The target is MLP-like protein 43.

Target sequence: MALSGKVEAEIEIQAPAAKFYNIFRKQLHHIPNISTERVHGAKVHEGDWENVGSVKHWDYTIEGKKTNAKEKIEAIDDDNKSITYSFFDGEISESYKSLRATLQVIDKENGAIVKWTYEYEKLKENIAAASPDSYLDLATMITKDIDAHLLKA

Starting binder: SSEAEEVAAAAIAAYAFIDEEYKNAVLVSASEEDDYYEYGVRYEGSDDEDDTLYFRIYEDNSVYAYNENVAYFAEPQENANGELYFAFYLEDDQ

Folding the sequences together gives this model.
Amino acid sequence: MALSGKVEAEIEIQAPAAKFYNIFRKQLHHIPNISTERVHGAKVHEGDWENVGSVKHWDYTIEGKKTNAKEKIEAIDDDNKSITYSFFDGEISESYKSLRATLQVIDKENGAIVKWTYEYEKLKENIAAASPDSYLDLATMITKDIDAHLLKA
Amino acid sequence: SSEAEEVAAAAIAAYAFIDEEYKNAVLVSASEEDDYYEYGVRYEGSDDEDDTLYFRIYEDNSVYAYNENVAYFAEPQENANGELYFAFYLEDDQ
């Protein structure tokens, strides 16, 4: 397999696109309160929770292992309900030259489609940190937890 | 509720292990919502509203601690004496 690549998934959800997008856009700090088995906490490292250029430290479980990383908001496109993140520090910087995720939330007649795209460049073939597919799976599970949360409200 | 206040005290004490400024935190707000109680505290000596740390106490005694800078969730645990305690997972990689 090449060291650089892309993995992506589209998840059908029942919640409206605007409500789902608002979690990431304005209520990012609530994710540890929603996906409690996967995301344990976060701290603002630079800036704030929601603006471009802001950096957060996240504590989470992936591949059955507790770990942490920094996340920077690289771009926001509200018209297309899209946000791009980059991840670094900790185990990520030991395994990845770059790791980025793009969220896009697409309106449907009933509900929405949540699209996650991970673009990566590994430092080597056998990395210690979680694989790109594992990060995509984590994003998928968080997406389903958020959908369930929004439907209860 | 006195139960929710007791849970909040345990959670605040647990948070103080990871941020010692909150060791002697002062209660500055309390509210009751449909499915949780929320308590706001400030570390000793703070007069800045932006320093308030909120603790949501849910019916199952799980706790969500958050403000403009942090957001952490913990499940209640019990020690050998039946006393509730919490462990907030926070690793700060320098």

Every structure and outcome here is a computed prediction, with no affinity measured.

Problem: Does changing binder tyrosine 64 to glycine and phenylalanine 73 to histidine weaken predicted binding?

Solution: Yes, it is far weaker than the parent (the best design so far), with no reliable pose. These strand residues had packed against the target's His30, Asn33 and Thr36, so losing their aromatic surface may be costly.

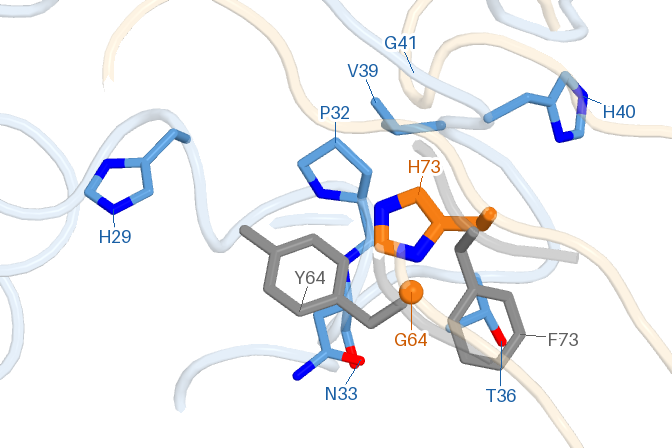
Glycine 64 and histidine 73 on the parent's pose near target Asn33 and Thr36, with old side chains gray, new ones orange and target residues blue. Here and below, any dashes link polar atoms that lie close in one sampled model; the text follows the consensus of the predictions, so the two can differ.

Problem: Is predicted binding better after glutamate 91 to threonine, or not?

Solution: Not. It's far worse, and the model cannot place the binder convincingly. Glu91, in a loop, had hydrogen-bonded to target Asn68, which shorter threonine may not reach.

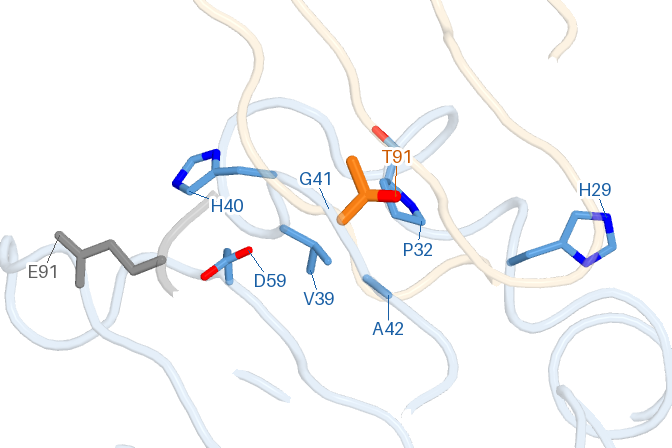
Threonine 91 on the parent's pose, with target His40 and Asp59.

Problem: Tighter or looser predicted binding after tyrosine 72 to arginine and aspartate 93 to asparagine?

Solution: Much looser, with no dependable pose. Strand residue Tyr72 had covered target Gly41 and Ala42 and hydrogen-bonded to Asp59, while loop residue Asp93 only grazed His57. The lost ring is the likelier cause.

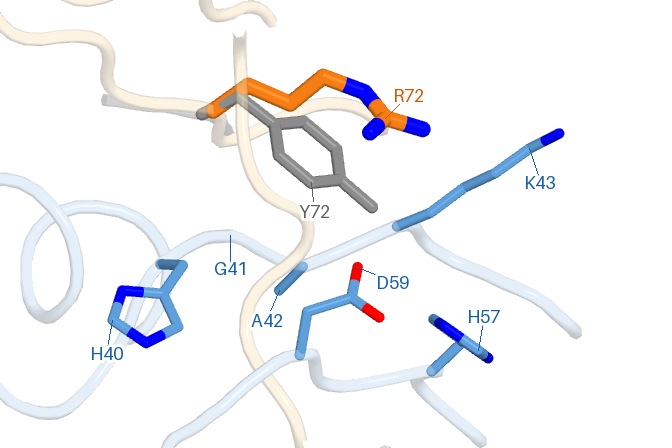
Arginine 72 on the parent's pose, with target Gly41, Ala42 and Asp59.

Problem: Is predicted binding gained or reduced with leucine 90 to tyrosine?

Solution: Gained, and this becomes the parent. Leucine in this loop only brushed target Asp59. Tyrosine packs against target His57, probably helped by its longer reach and flat ring.

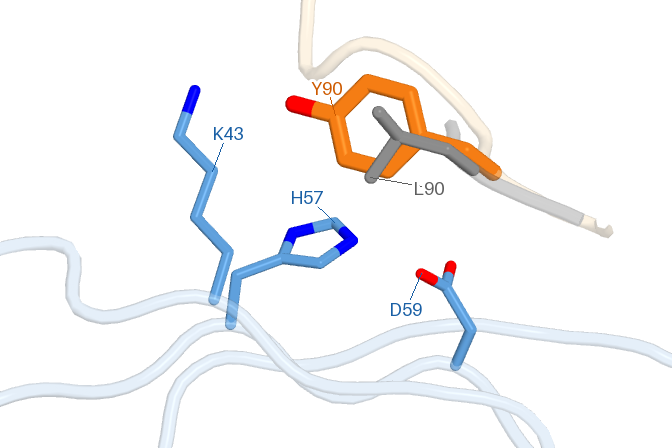
Leucine 90 to tyrosine, with target Lys43, His57 and Asp59.

Problem: Should a design with tyrosine 64 to histidine and valine 70 to tyrosine bind worse than the parent?

Solution: Yes, it is predicted to be far worse, and its placement is uncertain. Tyr64 had met the target's His29 backbone and Asn33, and strand residue Val70 lay against Lys43. A more polar ring at 64 or crowding at 70 could be responsible.

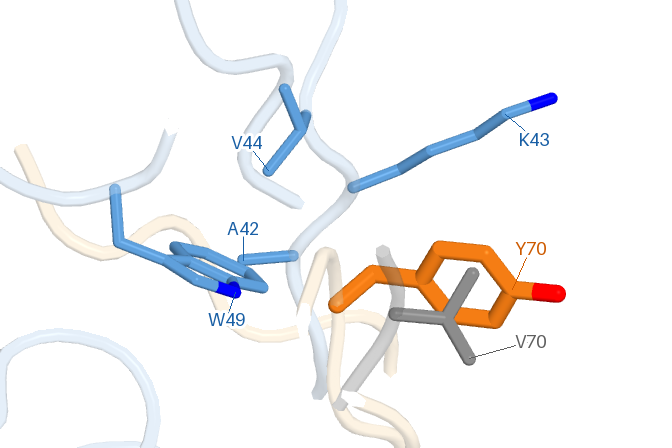
Tyrosine 70 on the parent's pose, with target Lys43 and Val44.

Problem: Do alanine 71 to tyrosine and tyrosine 72 to asparagine make a weaker binder in the model?

Solution: Yes, much weaker, without a credible pose. Ala71 had nestled against target His29 and Trp49 while pairing backbones with Ala42. Tyrosine may not fit there, and asparagine gives up the neighboring ring.

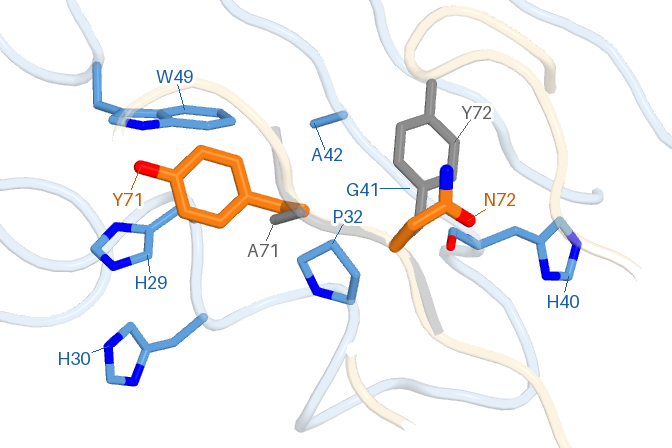
Tyrosine 71 and asparagine 72 on the parent's pose, with target His29, Ala42 and Trp49.

Problem: Is computed binding better after asparagine 67 to aspartate and asparagine 69 to proline?

Solution: No, far worse, and no pose is trustworthy. Asn67, on a strand, had skimmed target Trp49, and loop residue Asn69 shared a backbone hydrogen bond with Val44. Proline lacks an amide hydrogen and restricts the backbone, which could disrupt that pairing.

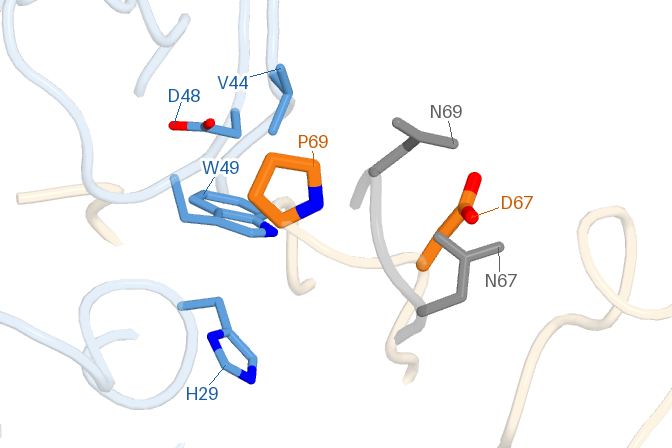
Aspartate 67 and proline 69 on the parent's pose, with target Val44 and Trp49.

Problem: Tighter or looser in the model after tyrosine 64 to asparagine and glutamate 68 to arginine?

Solution: Far looser, with an unresolved pose. Loop residue Glu68 bound target Trp49 through a backbone hydrogen bond, which arginine could in principle keep. Suspicion falls more on losing the ring against target Asn33.

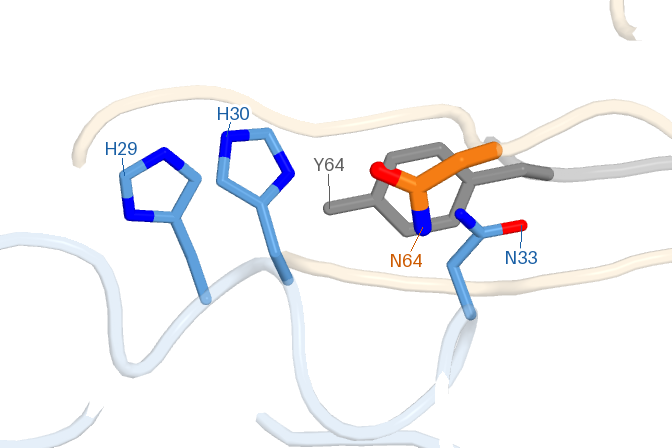
Tyrosine 64 to asparagine, with target His29, His30 and Asn33.

Problem: Is predicted binding gained or reduced with arginine 56 to leucine and alanine 71 to tyrosine?

Solution: Sharply reduced, with no convincing placement. Strand residue Arg56 hardly contacted target Asn33. Both designs with Tyr71 fare badly, suggesting little room beside target His29 and Trp49.

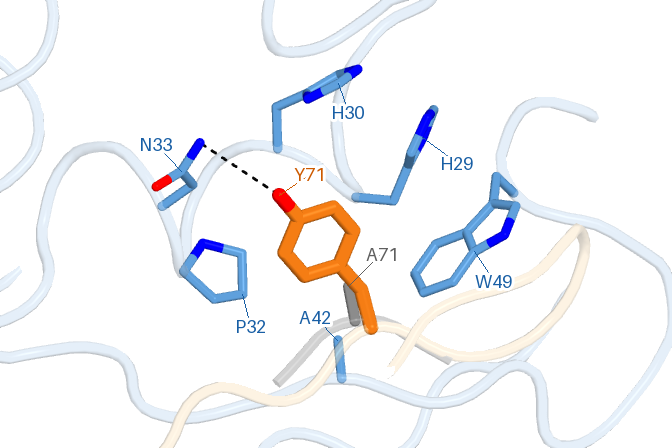
Alanine 71 to tyrosine, with target His29, Ala42 and Trp49.

Problem: Should we expect worse binding from tyrosine 89 to arginine and glutamate 91 to glutamine?

Solution: Yes, far worse, and the pose is unreliable. Loop residue Tyr89 had rested on target His40, Asp59 and Lys66, and Glu91 bonded to Asn68. Both substitutions make the loop more positive, perhaps unwelcome near that lysine.

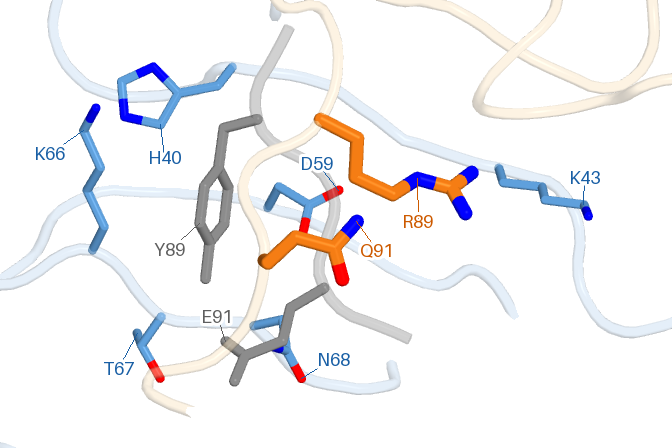
Tyrosine 89 to arginine and glutamate 91 to glutamine, with target His40, Lys66 and Asn68.

Problem: Do tyrosine 64 to phenylalanine and tyrosine 89 to alanine weaken predicted binding?

Solution: No, it is far stronger, and both are carried forward. Phe64 gives up the hydrogen bond to the target's His29 backbone but packs against His30 as well as Asn33. Ala89 keeps only the contact with target His40. Binder Asn67 gains a backbone bond to target Trp49, and binder Phe73 reaches Pro32. Trimming may let the binder settle better, though neither substitution can be credited alone.

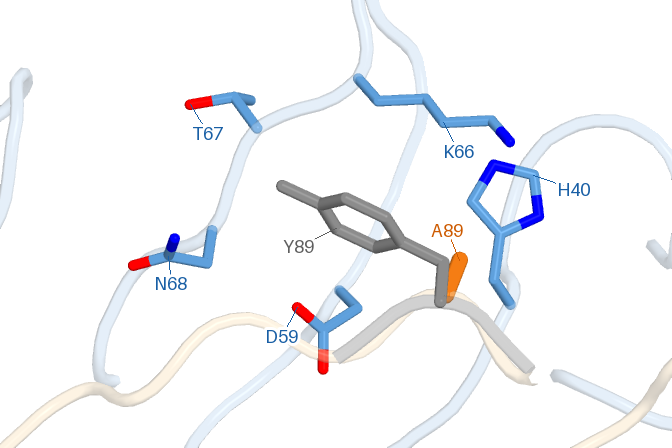
Tyrosine 89 to alanine, with target His40, Asp59 and Lys66.

Problem: Is predicted binding better after glutamate 68 to lysine and glutamate 91 to threonine, or not?

Solution: Better, yes, giving a new parent. Lys68 keeps the backbone bond to target Trp49. Thr91 trades a hydrogen bond to target Asn68 for one to Asp59, and its backbone adds Lys43 to its partners His57 and Asp59. Binder Asp93 gains a salt bridge with target Lys43 and a hydrogen bond to His45. Thr91 alone did badly in the starting binder, so its value seems to depend on the surrounding substitutions.

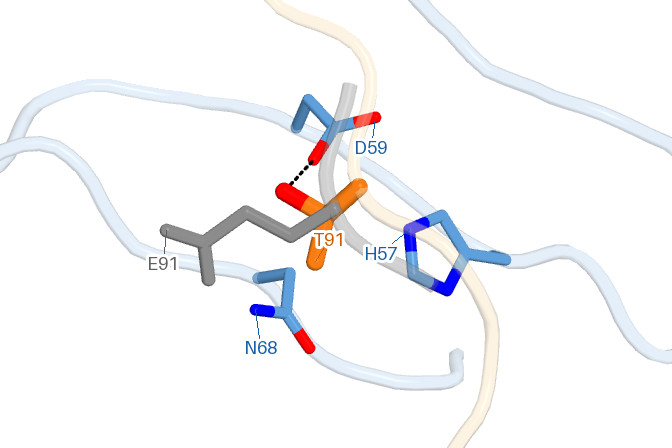
Glutamate 91 to threonine, with target His57, Asp59 and Asn68.

Problem: Tighter or looser predicted binding after lysine 68 to tryptophan and tyrosine 90 to glutamine?

Solution: Much looser, with no reliable pose. In this parent, Tyr90 both hydrogen-bonds to and lies against target Lys43, packing that glutamine would probably match poorly. Bulky tryptophan could also disturb the backbone bond to target Trp49.

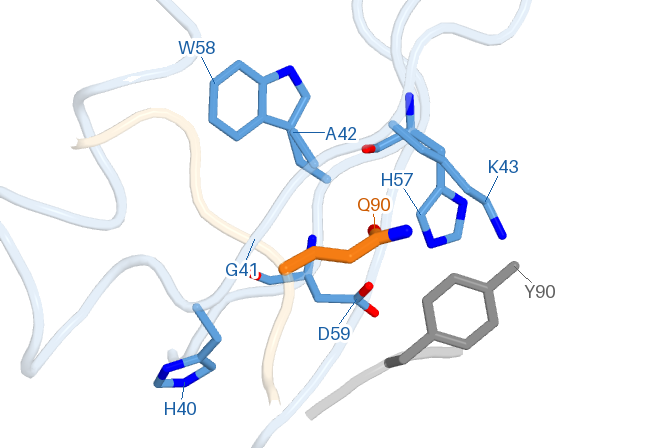
Glutamine 90 on the parent's pose, with target Lys43 and His57.

Problem: Is computed binding gained or reduced with alanine 89 to serine?

Solution: Reduced. Serine keeps the contact with target His40 and adds a hydrogen bond to Lys66. But binder Tyr72 leaves His40, and binder Asp93 loses its salt bridge with target Lys43 and its bond to His57. The hydroxyl may pull the loop out of position.

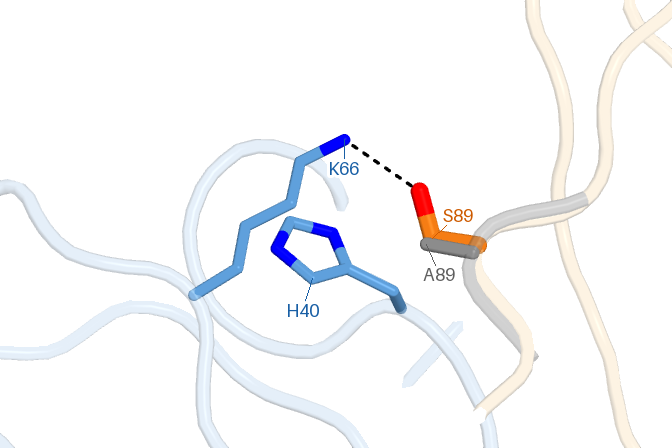
Alanine 89 to serine, with target His40 and Lys66.

Problem: Should phenylalanine 64 to tyrosine with alanine 89 to glycine bind worse than the parent?

Solution: Yes, far worse by prediction. Tyr64 regains the bond to the target's His29 backbone but leaves His30. Gly89 loses target His40, and binder Tyr72 loses its His40 packing and Asp59 bond. The restored hydroxyl or a floppier loop may shift the fit.

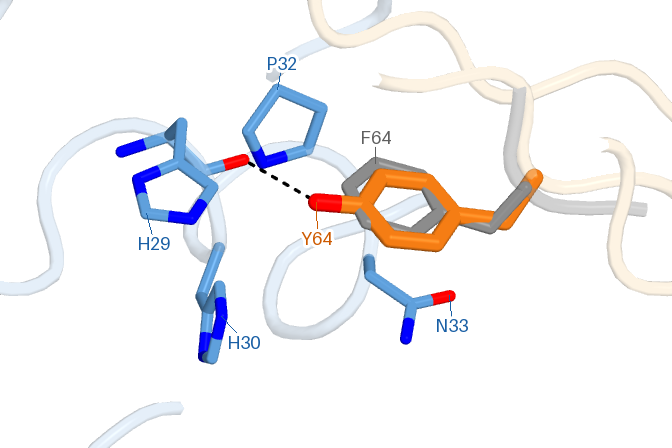
Phenylalanine 64 to tyrosine, with target His29, His30 and Asn33.

Problem: Do tyrosine 72 to histidine and threonine 91 to aspartate make a weaker binder in the model?

Solution: Yes, much weaker. His72 only skims the target's His40, Gly41 and Ala42. Asp91 bonds to target Asn68 but loses the bonds to Lys43, His57 and Asp59. Both positions let go of Asp59, plausibly through shorter reach at 72 and charge repulsion at 91.

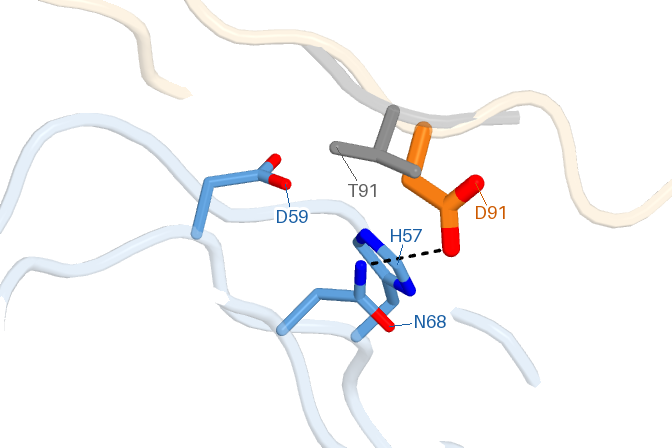
Threonine 91 to aspartate, with target His57, Asp59 and Asn68.

Problem: Is predicted binding better after asparagine 69 to histidine and alanine 71 to serine?

Solution: No, far worse. Both keep their backbone pairing with the target, and Ser71 adds a bond to its His29 backbone. Yet binder Tyr58 loses packing against target Asn33, and binder Tyr72 against His40 and Asp59. The local contacts don't explain so large a drop.

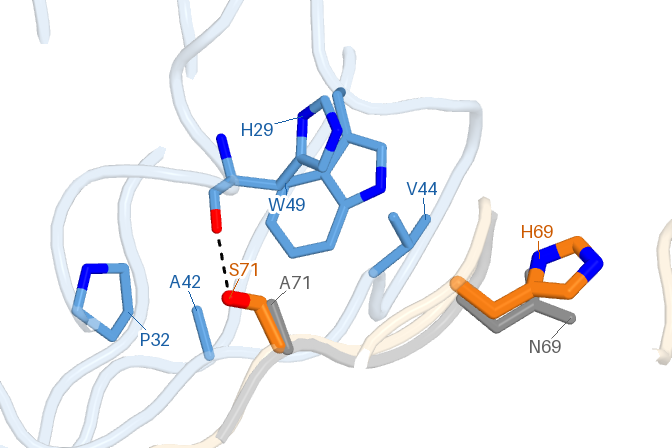
Asparagine 69 to histidine and alanine 71 to serine, with target His29, Ala42 and Val44.

The best design carries Phe64, Lys68, Ala89, Tyr90 and Thr91. It is predicted to bind far better than the starting binder, with a confidently modelled interface.

Final binder: SSEAEEVAAAAIAAYAFIDEEYKNAVLVSASEEDDYYEYGVRYEGSDDEDDTLYFRIYEDNSVFAYNKNVAYFAEPQENANGELYFAFAYTDDQ

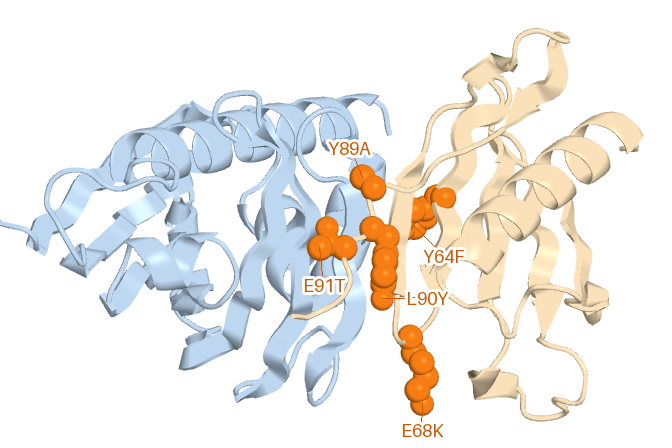
The final complex, target pale blue and binder pale orange, with substituted side chains as orange spheres.

The predictions favor a binder whose positions 69, 71 and 73 pair backbones with the target's Val44, Ala42 and His40. They favor alanine at 71 beside target Trp49, tyrosine at 72 reaching Asp59, and aromatic rings at 58, 64 and 73 around the target's Pro32 and Asn33, with phenylalanine at 64.

In the binder's last loop, they favor a small nonpolar Ala89 against target His40, Tyr90 along Lys43, a neutral Thr91 at Asp59, and an acidic Asp93 meeting Lys43 and Lys70. Serine at 89 is disfavored despite its extra hydrogen bond. Bulk at 71, proline at 69 and loss of the six-membered rings at 64, 72 or 90 also look best avoided, although each was tried only alongside another substitution.